# Tuning a minibinder against a Flavobacteriaceae DUF5063 protein

A helical phenylalanine sits at the heart of this site on a DUF5063 domain-containing protein from Flavobacteriaceae, with a tryptophan one turn away and an acidic loop nearby.

Target sequence: MSKLRKLIDEITEFGINPKVELTDKTDVLKNLLVGIYSEFLNVEFEFDETDYDEEPDFNYNEIKENVKSNFPNFDWYSMVLDSNKMEPNIEIGIGDELDDLADIIKDLLAVKWRMDNTSKNDALWHFEFSMRTHSEQHLVDLLKRLKDRNE

Starting binder, 91 residues: GRPPVKVYVKLPDASEEDVEELLNFLRSKGVKVGSKYAKYGDDWSVYMLLRDEEGEWLTKEEIKKLLSEKYDVEVLQESSKWILLILRKKQ

In silico complex, binder last:
């Protein structure tokens, strides 16, 4: 847990602190996203069936504003919506770097809360579950976009 | 024994009551259900570990067949250890 916790603490700072004092924030973010993804692919836990009903509602708009403050150049980008489709069924969509990171951070704040307030196994379950059903796609889209940036 | 299959379900346009309906359907078929569910964004998602009456983990094929009795099952992704499904009520 300590490696995953450190990664979560560092990446969520971009969503809770409007002015993170770091050089090369984009390179730091890339490293954190890769680390988070590696932890997801290797996570193991025993399912904790205890019902812990009181997760706080982390405010997406506040997180997104802090992300914008830390990454003022983050913007929309083009992406292929479903890589399994070929012509004539290729669908092109618009991604949003601010939305991607805000969604990832919101989910990880919930994981962090569980690390502090429930059990280790429940936190790891939530981490895997939120990645598998929600934030993995944001993470891989954002990584691809950050790799393609000309800046 | 064989390893468990992690079952991830997305229920589009669903309520919490619809999640409970899914779990109760499985229990009505004699399935032992370990489950948690949560709302991410606007969508309900369900995590399940499923065993038969004898306590043996259901296979991916058994899971898909069982759920198809009540739902239209769309497989979004799968691996040897897990399956991610969208379930929609039949017409």
């Amino acid at each position: 847990m300590s490696k995953l916790r450190k990664l979560i603490d560092e990446i969520t700072e971009f969503g809770i602190n409007p002015k993170v004092e770091l050089t090369d924030k984009t390179d730091v973010l890339k490293n954190l996203l890769v680390g988070i993804y590696s932890e997801f692919l290797n996570v193991e836990f025993e399912f904790d069936e205890t019902d812990y009903d009181e997760e706080p509602d982390f405010n997406y708009n506040e997180i997104k504003e802090n992300v914008k403050s830390n990454f003022p150049n983050f913007d929309w980008y083009s992406m292929v919506l479903d890589s399994n489709k070929m012509e004539p069924n290729i669908e092109i969509g618009i991604g949003d770097e601010l939305d991607d990171l805000a969604d990832i951070i919101k989910d990880l704040l919930a994981v962090k809360w569980r690390m502090d307030n429930t059990s280790k196994n429940d936190a790891l379950w939530h981490f895997e579950f939120s990645m598998r059903t929600h934030s993995e796609q944001h993470l891989v889209d954002l990584l691809k976009r950050l790799k393609d940036r000309n800046e | 024994g064989r390893p468990p299959v992690k079952v991830y379900v997305k229920l589009p346009d669903a309520s919490e009551e619809d999640v409970e309906e899914l779990l109760n359907f499985l229990r009505s078929k004699g399935v032992k259900v370990g489950s948690k569910y949560a709302k991410y964004g606007d969508d309900w998602s369900v995590y399940m570990l499923l065993r038969d009456e004898e306590g043996e983990w259901l296979t991916k094929e058994e899971i898909k067949k069982l759920l198809s009795e009540k739902y239209d099952v769309e497989v979004l992704q799968e691996s040897s250890k897990w399956i991610l499904l969208i379930l929609r009520k039949k017409q």

All structures and outcomes here are computed predictions, and none has been checked at the bench.

That phenylalanine is target F129, and the binder covers it with a β-sheet, using Y8, Y40, S45 and Y47. Binder K6 pairs with target E128, binder K36 reaches target D122 and the acidic loop, and binder L49 and W82 rest against target F47 and R132, respectively. Each mutant is made from, and compared with, the best design so far, called the template.

## A38K/W82F

The modelled interaction gets weaker with A38K/W82F. On binder strand 2, A38 only grazes target F129, whereas the lysine forms a salt bridge with target E55. On strand 5, phenylalanine lies against target R132, as the tryptophan does. Binder Y40, however, loses its hydrogen bond and packing with target H126. The new charge pair may not repay that loss or the smaller ring, and either mutation could be responsible.

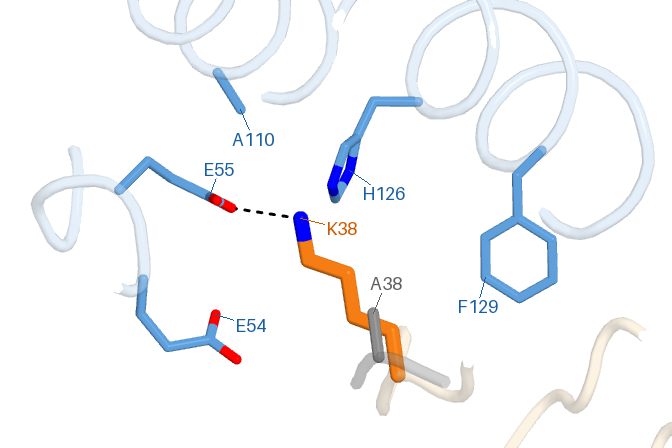
A38K with target E54, E55, A110, H126 and F129, showing the old side chain in gray, the new one in orange and target residues in blue. These views use one predicted model apiece and draw its polar contacts as dashes; the discussion ignores those that don't recur across predictions.

## Y37S/W57Y

Y37S/W57Y makes the modelled interaction much weaker. Neither binder Y37, on strand 2, nor W57, in a loop, has a stable contact with the target, and the new serine only brushes target F129. Elsewhere, binder K36 stops packing against target E49, and binder Y40 against target H126. These shifts hardly explain so large a drop; perhaps one or both original aromatics support the binder's own fold.

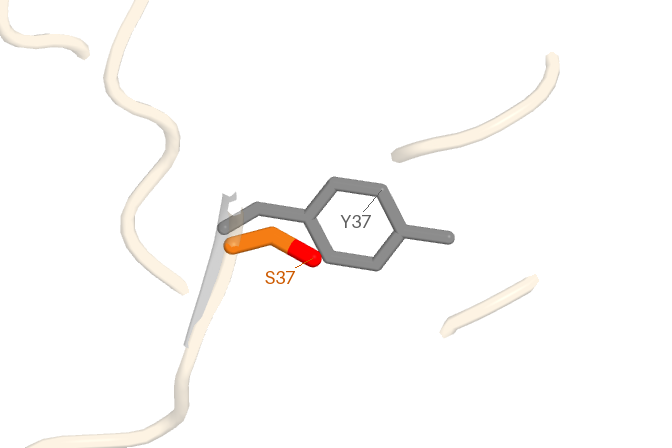
Binder mutation Y37S, with no target residue near enough to be drawn.

## K6R/K36T

With K6R/K36T, the modelled interaction weakens sharply. Arginine on binder strand 1 keeps the salt bridge to target E128 but puts its positive charge near target R132. In the template, binder K36 runs along target F47, E49 and W125, hydrogen bonds to the backbone of D48 and T50, and pairs with D122. Threonine, short and uncharged, just rests on target W125 and F129. Both repulsion and lost polar bonds could contribute.

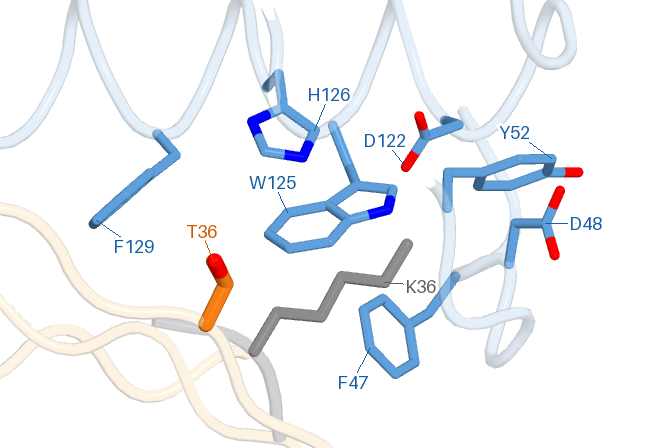
K36T among target F47, D48, Y52, D122, W125, H126 and F129.

## S45H/Y47F

S45H/Y47F gives a stronger modelled interaction and becomes the template. Both strand 3 positions keep their partners: binder H45 meets target F129 and T133, while binder F47 sits among target F47, W125 and F129. Histidine may fill the space better than serine, and dropping the tyrosine hydroxyl may suit the aromatic surroundings, but the two effects cannot be separated. The gain comes even though binder Y40 lets go of target H126.

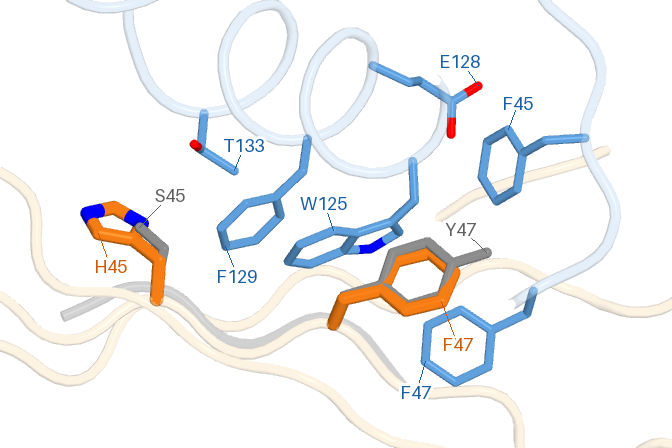
S45H and Y47F with target F45, F47, W125, E128, F129 and T133.

## G34V

G34V weakens the modelled interaction. Glycine on binder strand 2 makes only glancing contact with target F47 and E49, and valine packs against both. Meanwhile, binder K36 loses its packing against target E49 and its hydrogen bond to the T50 backbone. The added bulk seems to disturb the lysine's fit to the loop, costing more than the new contact is worth.

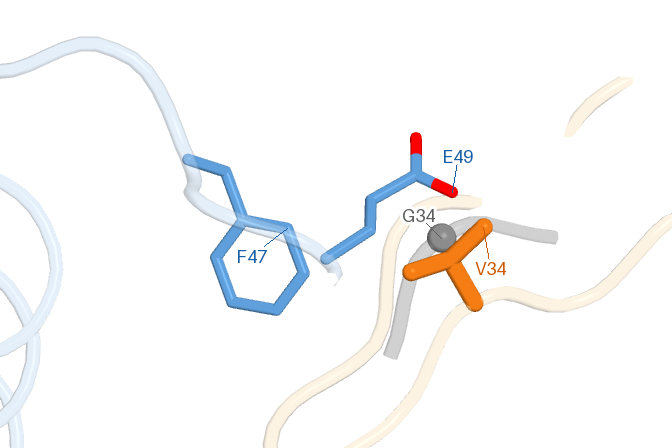
G34V beside target F47 and E49.

## A38T/V46I

The modelled interaction gets stronger with A38T/V46I, and both mutations are carried forward. Binder A38 rests on target F129 in the template, while threonine lightly touches H126 and F129. Binder position 46, on strand 3, skims target F129 either way.

The clearer changes lie elsewhere. Binder K10 now packs against target T133 and hydrogen bonds to its backbone, and binder Y40 trades contact with target F129 and S130 for a hydrogen bond to D107. Both new residues are β-branched and suit strands, so a subtle resettling of the sheet is plausible.

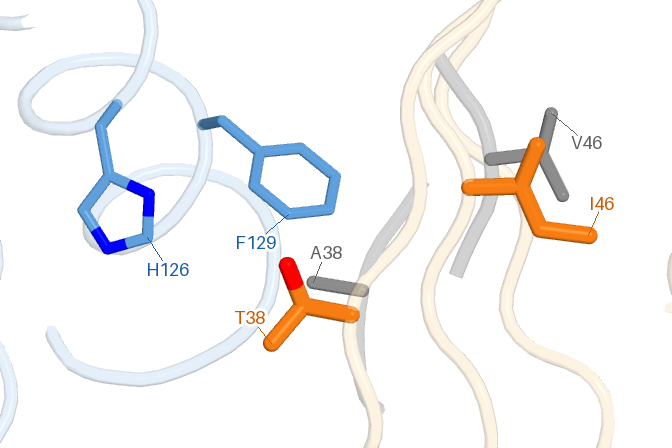
A38T and V46I with target H126 and F129.

## Y8W/K36S

Y8W/K36S leaves the modelled interaction far weaker. The mutant cannot be placed reliably on the target, so its contacts are unknown. In the template, binder Y8 on strand 1 hydrogen bonds to target E128 and lies against F129, R132 and T133. Tryptophan is bulkier and lacks that hydroxyl, while serine has neither the reach nor the charge of binder K36. Either change could unseat the binder.

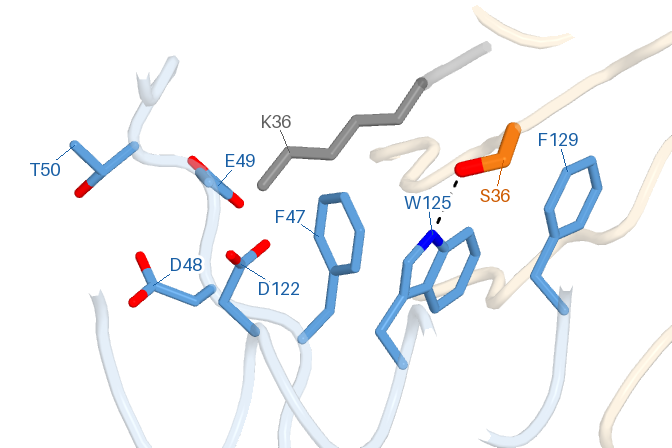
K36S with target F47, D48, E49, T50, D122, W125 and F129.

## S35L

With S35L, the modelled interaction gets weaker. Serine and leucine at this strand 2 position both just graze target F47, so the larger hydrophobic side chain gains no real packing. The contacts do not explain the decline.

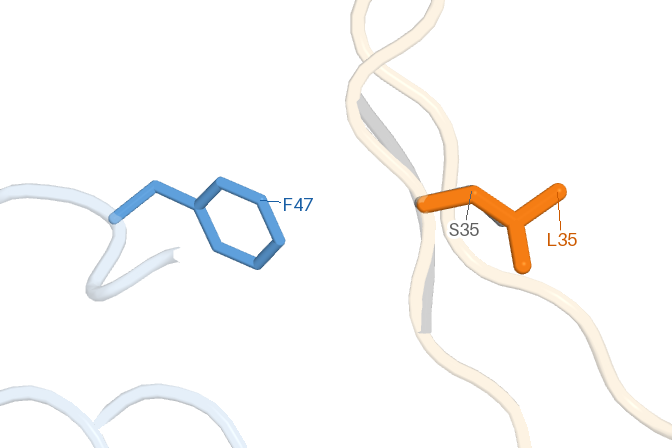
S35L near target F47.

## K36R/I46L

K36R/I46L weakens the modelled interaction greatly. Arginine keeps the packing against target F47 and W125 and hydrogen bonds to the backbone of D48, E49 and T50, but its salt bridge goes to target D51 instead of D122. Binder L46 skims target F129 as isoleucine does, and binder Y40 loses packing against target D107. The broad guanidinium group may fit the lysine's site poorly, although losing a β-branched residue from strand 3 could also matter.

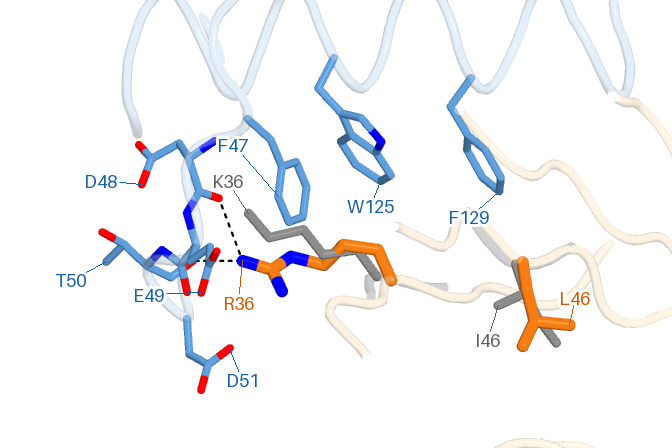
K36R and I46L with target F47, D48, E49, T50, D51, W125 and F129.

## T38Q

T38Q strengthens the modelled interaction and joins the template. Where threonine only brushes target H126 and F129, glutamine hydrogen bonds to target E55 and H126 and lies against F129. Its extra length probably brings the amide, which can both donate and accept hydrogen bonds, within reach of those partners. This single mutation pays off even though binder Y40 loses its hold on target D107.

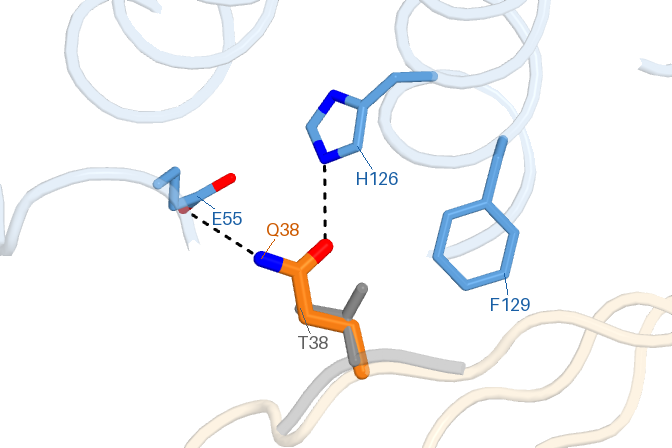
T38Q with target E55, H126 and F129.

## Y8H/K36Y

The modelled interaction is much weaker for Y8H/K36Y. No dependable arrangement of the complex emerges, so any explanation rests on the template. Histidine is shorter than binder Y8 and may not span target E128 to T133 in the same way. A tyrosine replacing binder K36 cannot form the salt bridge with target D122.

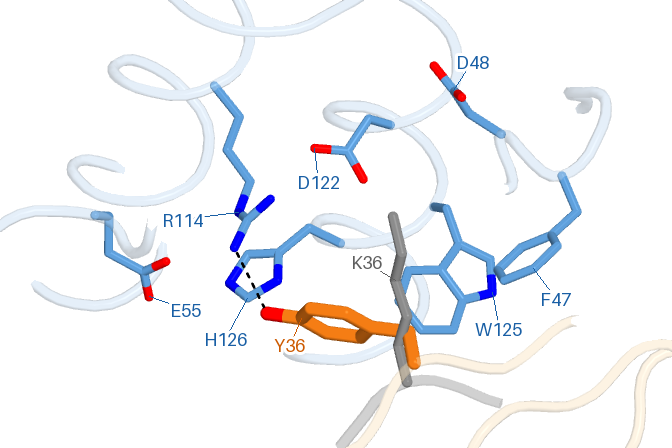
K36Y with target F47, D48, E55, R114, D122, W125 and H126.

## H45A

H45A results in a weaker modelled interaction. In the current template, binder H45 packs against target F129 and T133 and also hydrogen bonds to T133. Alanine keeps the packing but not the bond. Binder K10 also comes away from target T133, and binder Q38 loses its bond to target E55. The histidine therefore matters in its own right, perhaps partly by steadying its neighbours.

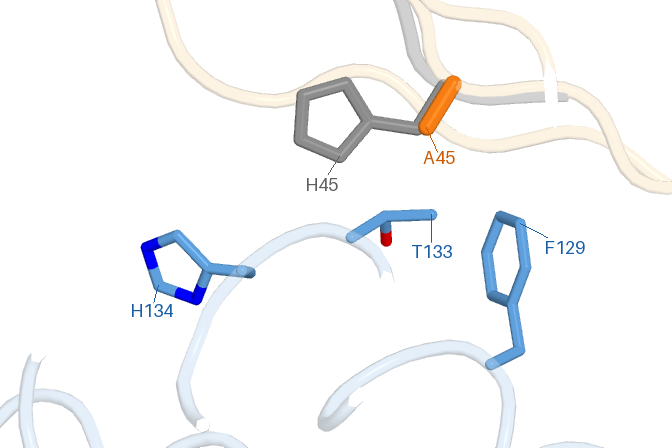
H45A beside target F129, T133 and H134.

## W82F/L84G

With W82F/L84G, the modelled interaction becomes far weaker, and the binder's position is too uncertain to read contacts from. On the template's strand 5, W82 leans on target R132, and L84 lightly touches target R132 and T133. Both mutations remove bulk, and glycine also tends to destabilize strands. W82F appears earlier in another mutant with a weaker prediction, but again with a partner, so its share is unclear.

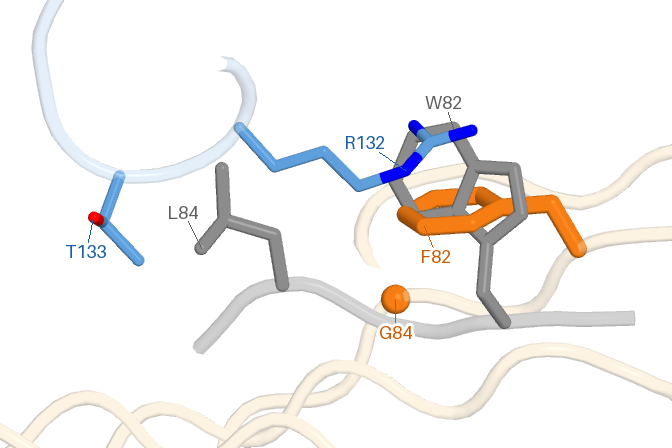
W82F and L84G with target R132 and T133.

## K36Q/F47W

K36Q/F47W produces a much weaker modelled interaction. Glutamine still lies against target F47 and W125 but lacks the lysine's salt bridge and backbone hydrogen bonds. Tryptophan at binder position 47 meets the same target aromatics as phenylalanine, yet binder K6 separates from target F45, and binder L49 from target F47. The larger ring may crowd that region, compounding the loss of the lysine.

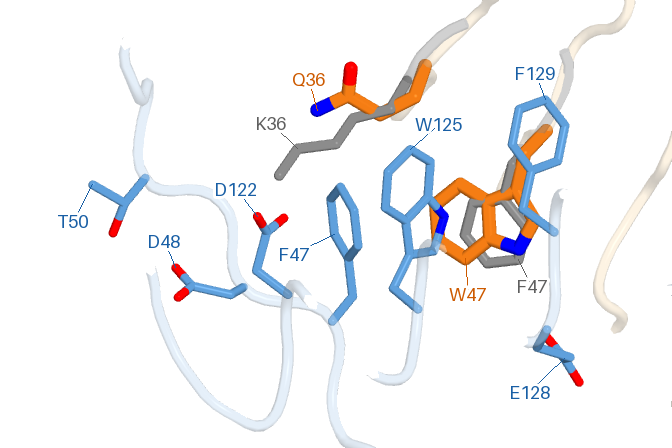
Binder K36Q and F47W with target F47, D48, T50, D122, W125, E128 and F129.

## K36F/Q38F

The modelled interaction weakens steeply with K36F/Q38F, and no trustworthy placement is predicted. Phenylalanine side chains cannot reproduce the bonds from binder K36 to target D122 and the loop backbone, or from binder Q38 to target E55 and H126. Despite the target aromatics nearby, extra rings appear to be a poor exchange for those polar groups.

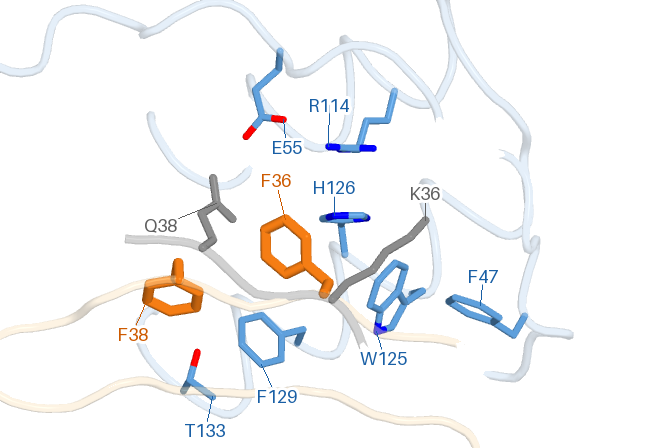
K36F and Q38F with target F47, E55, R114, W125, H126, F129 and T133.

## L84Q

L84Q makes the modelled interaction weaker. Leucine on strand 5 only grazes target R132 and T133, while glutamine gains a hydrogen bond to the R132 backbone. However, binder Y8 and K10 both lose contact with target T133, including the hydrogen bond from K10. The new bond apparently does not cover those losses.

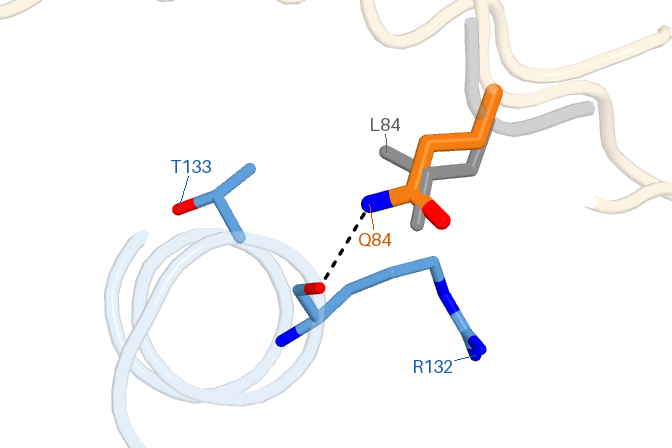
L84Q beside target R132 and T133.

## L49F

For L49F, the modelled interaction gets weaker. Leucine and phenylalanine at this strand 3 position both rest against target F47, so the ring finds no new partner. Leucine may simply fit better, but the contacts leave the cause open.

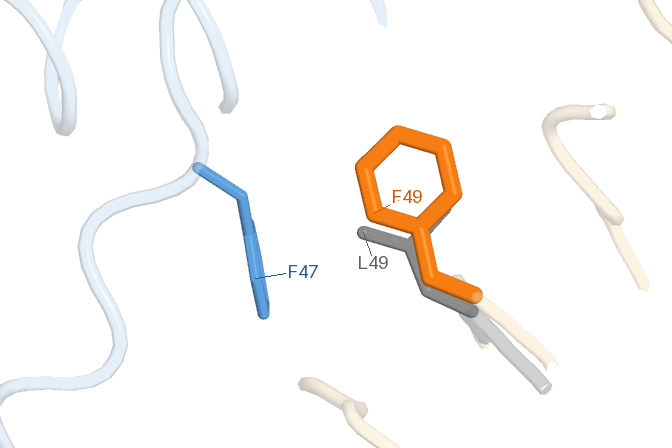
L49F next to target F47.

## The resulting design

The best design carries A38Q/S45H/V46I/Y47F, with position 38 reached by way of threonine. Its modelled interaction is much stronger than that of the starting binder, and its interface is predicted with confidence.

Final sequence: GRPPVKVYVKLPDASEEDVEELLNFLRSKGVKVGSKYQKYGDDWHIFMLLRDEEGEWLTKEEIKKLLSEKYDVEVLQESSKWILLILRKKQ

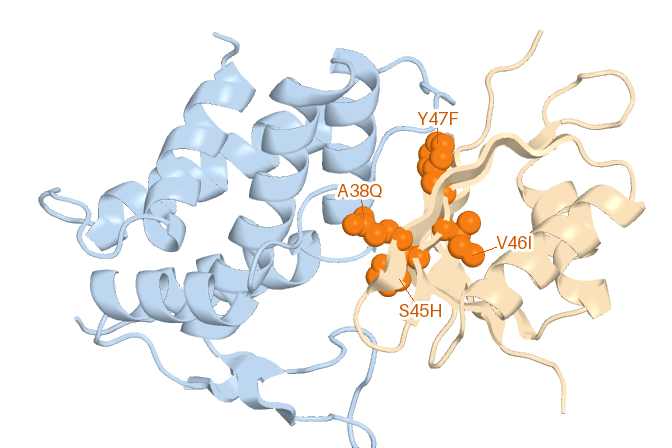
The final complex, with the target in pale blue, the binder in pale orange and the A38Q/S45H/V46I/Y47F side chains as orange spheres.

## What this target wants from a binder

The predictions favor a sheet that covers target F47, W125 and F129 and surrounds them with well-placed polar groups. Lysine at binder position 36 appears central, with a long chain for packing and a charged tip for target D122 and the loop backbone. Every mutant replacing it, even with arginine, is predicted to be far weaker, though each also carries a second mutation.

Single mutations support glutamine at binder position 38, reaching target E55 and H126, and histidine at binder position 45, bonding to target T133. They also favor keeping binder G34, S35, L49 and L84. The favored design completes the interface with binder F47 in the aromatic cluster, binder K6 and Y8 bonding to target E128, and binder K10, Y40 and W82 against target T133, H134 and R132, respectively.

The predictions argue against extra bulk at binder positions 34, 35 and 49, against trimming strand 5, and against assuming that aromatics outside the interface are free to change. Judge any new contact together with what its neighbours lose, especially around binder K36 and target T133.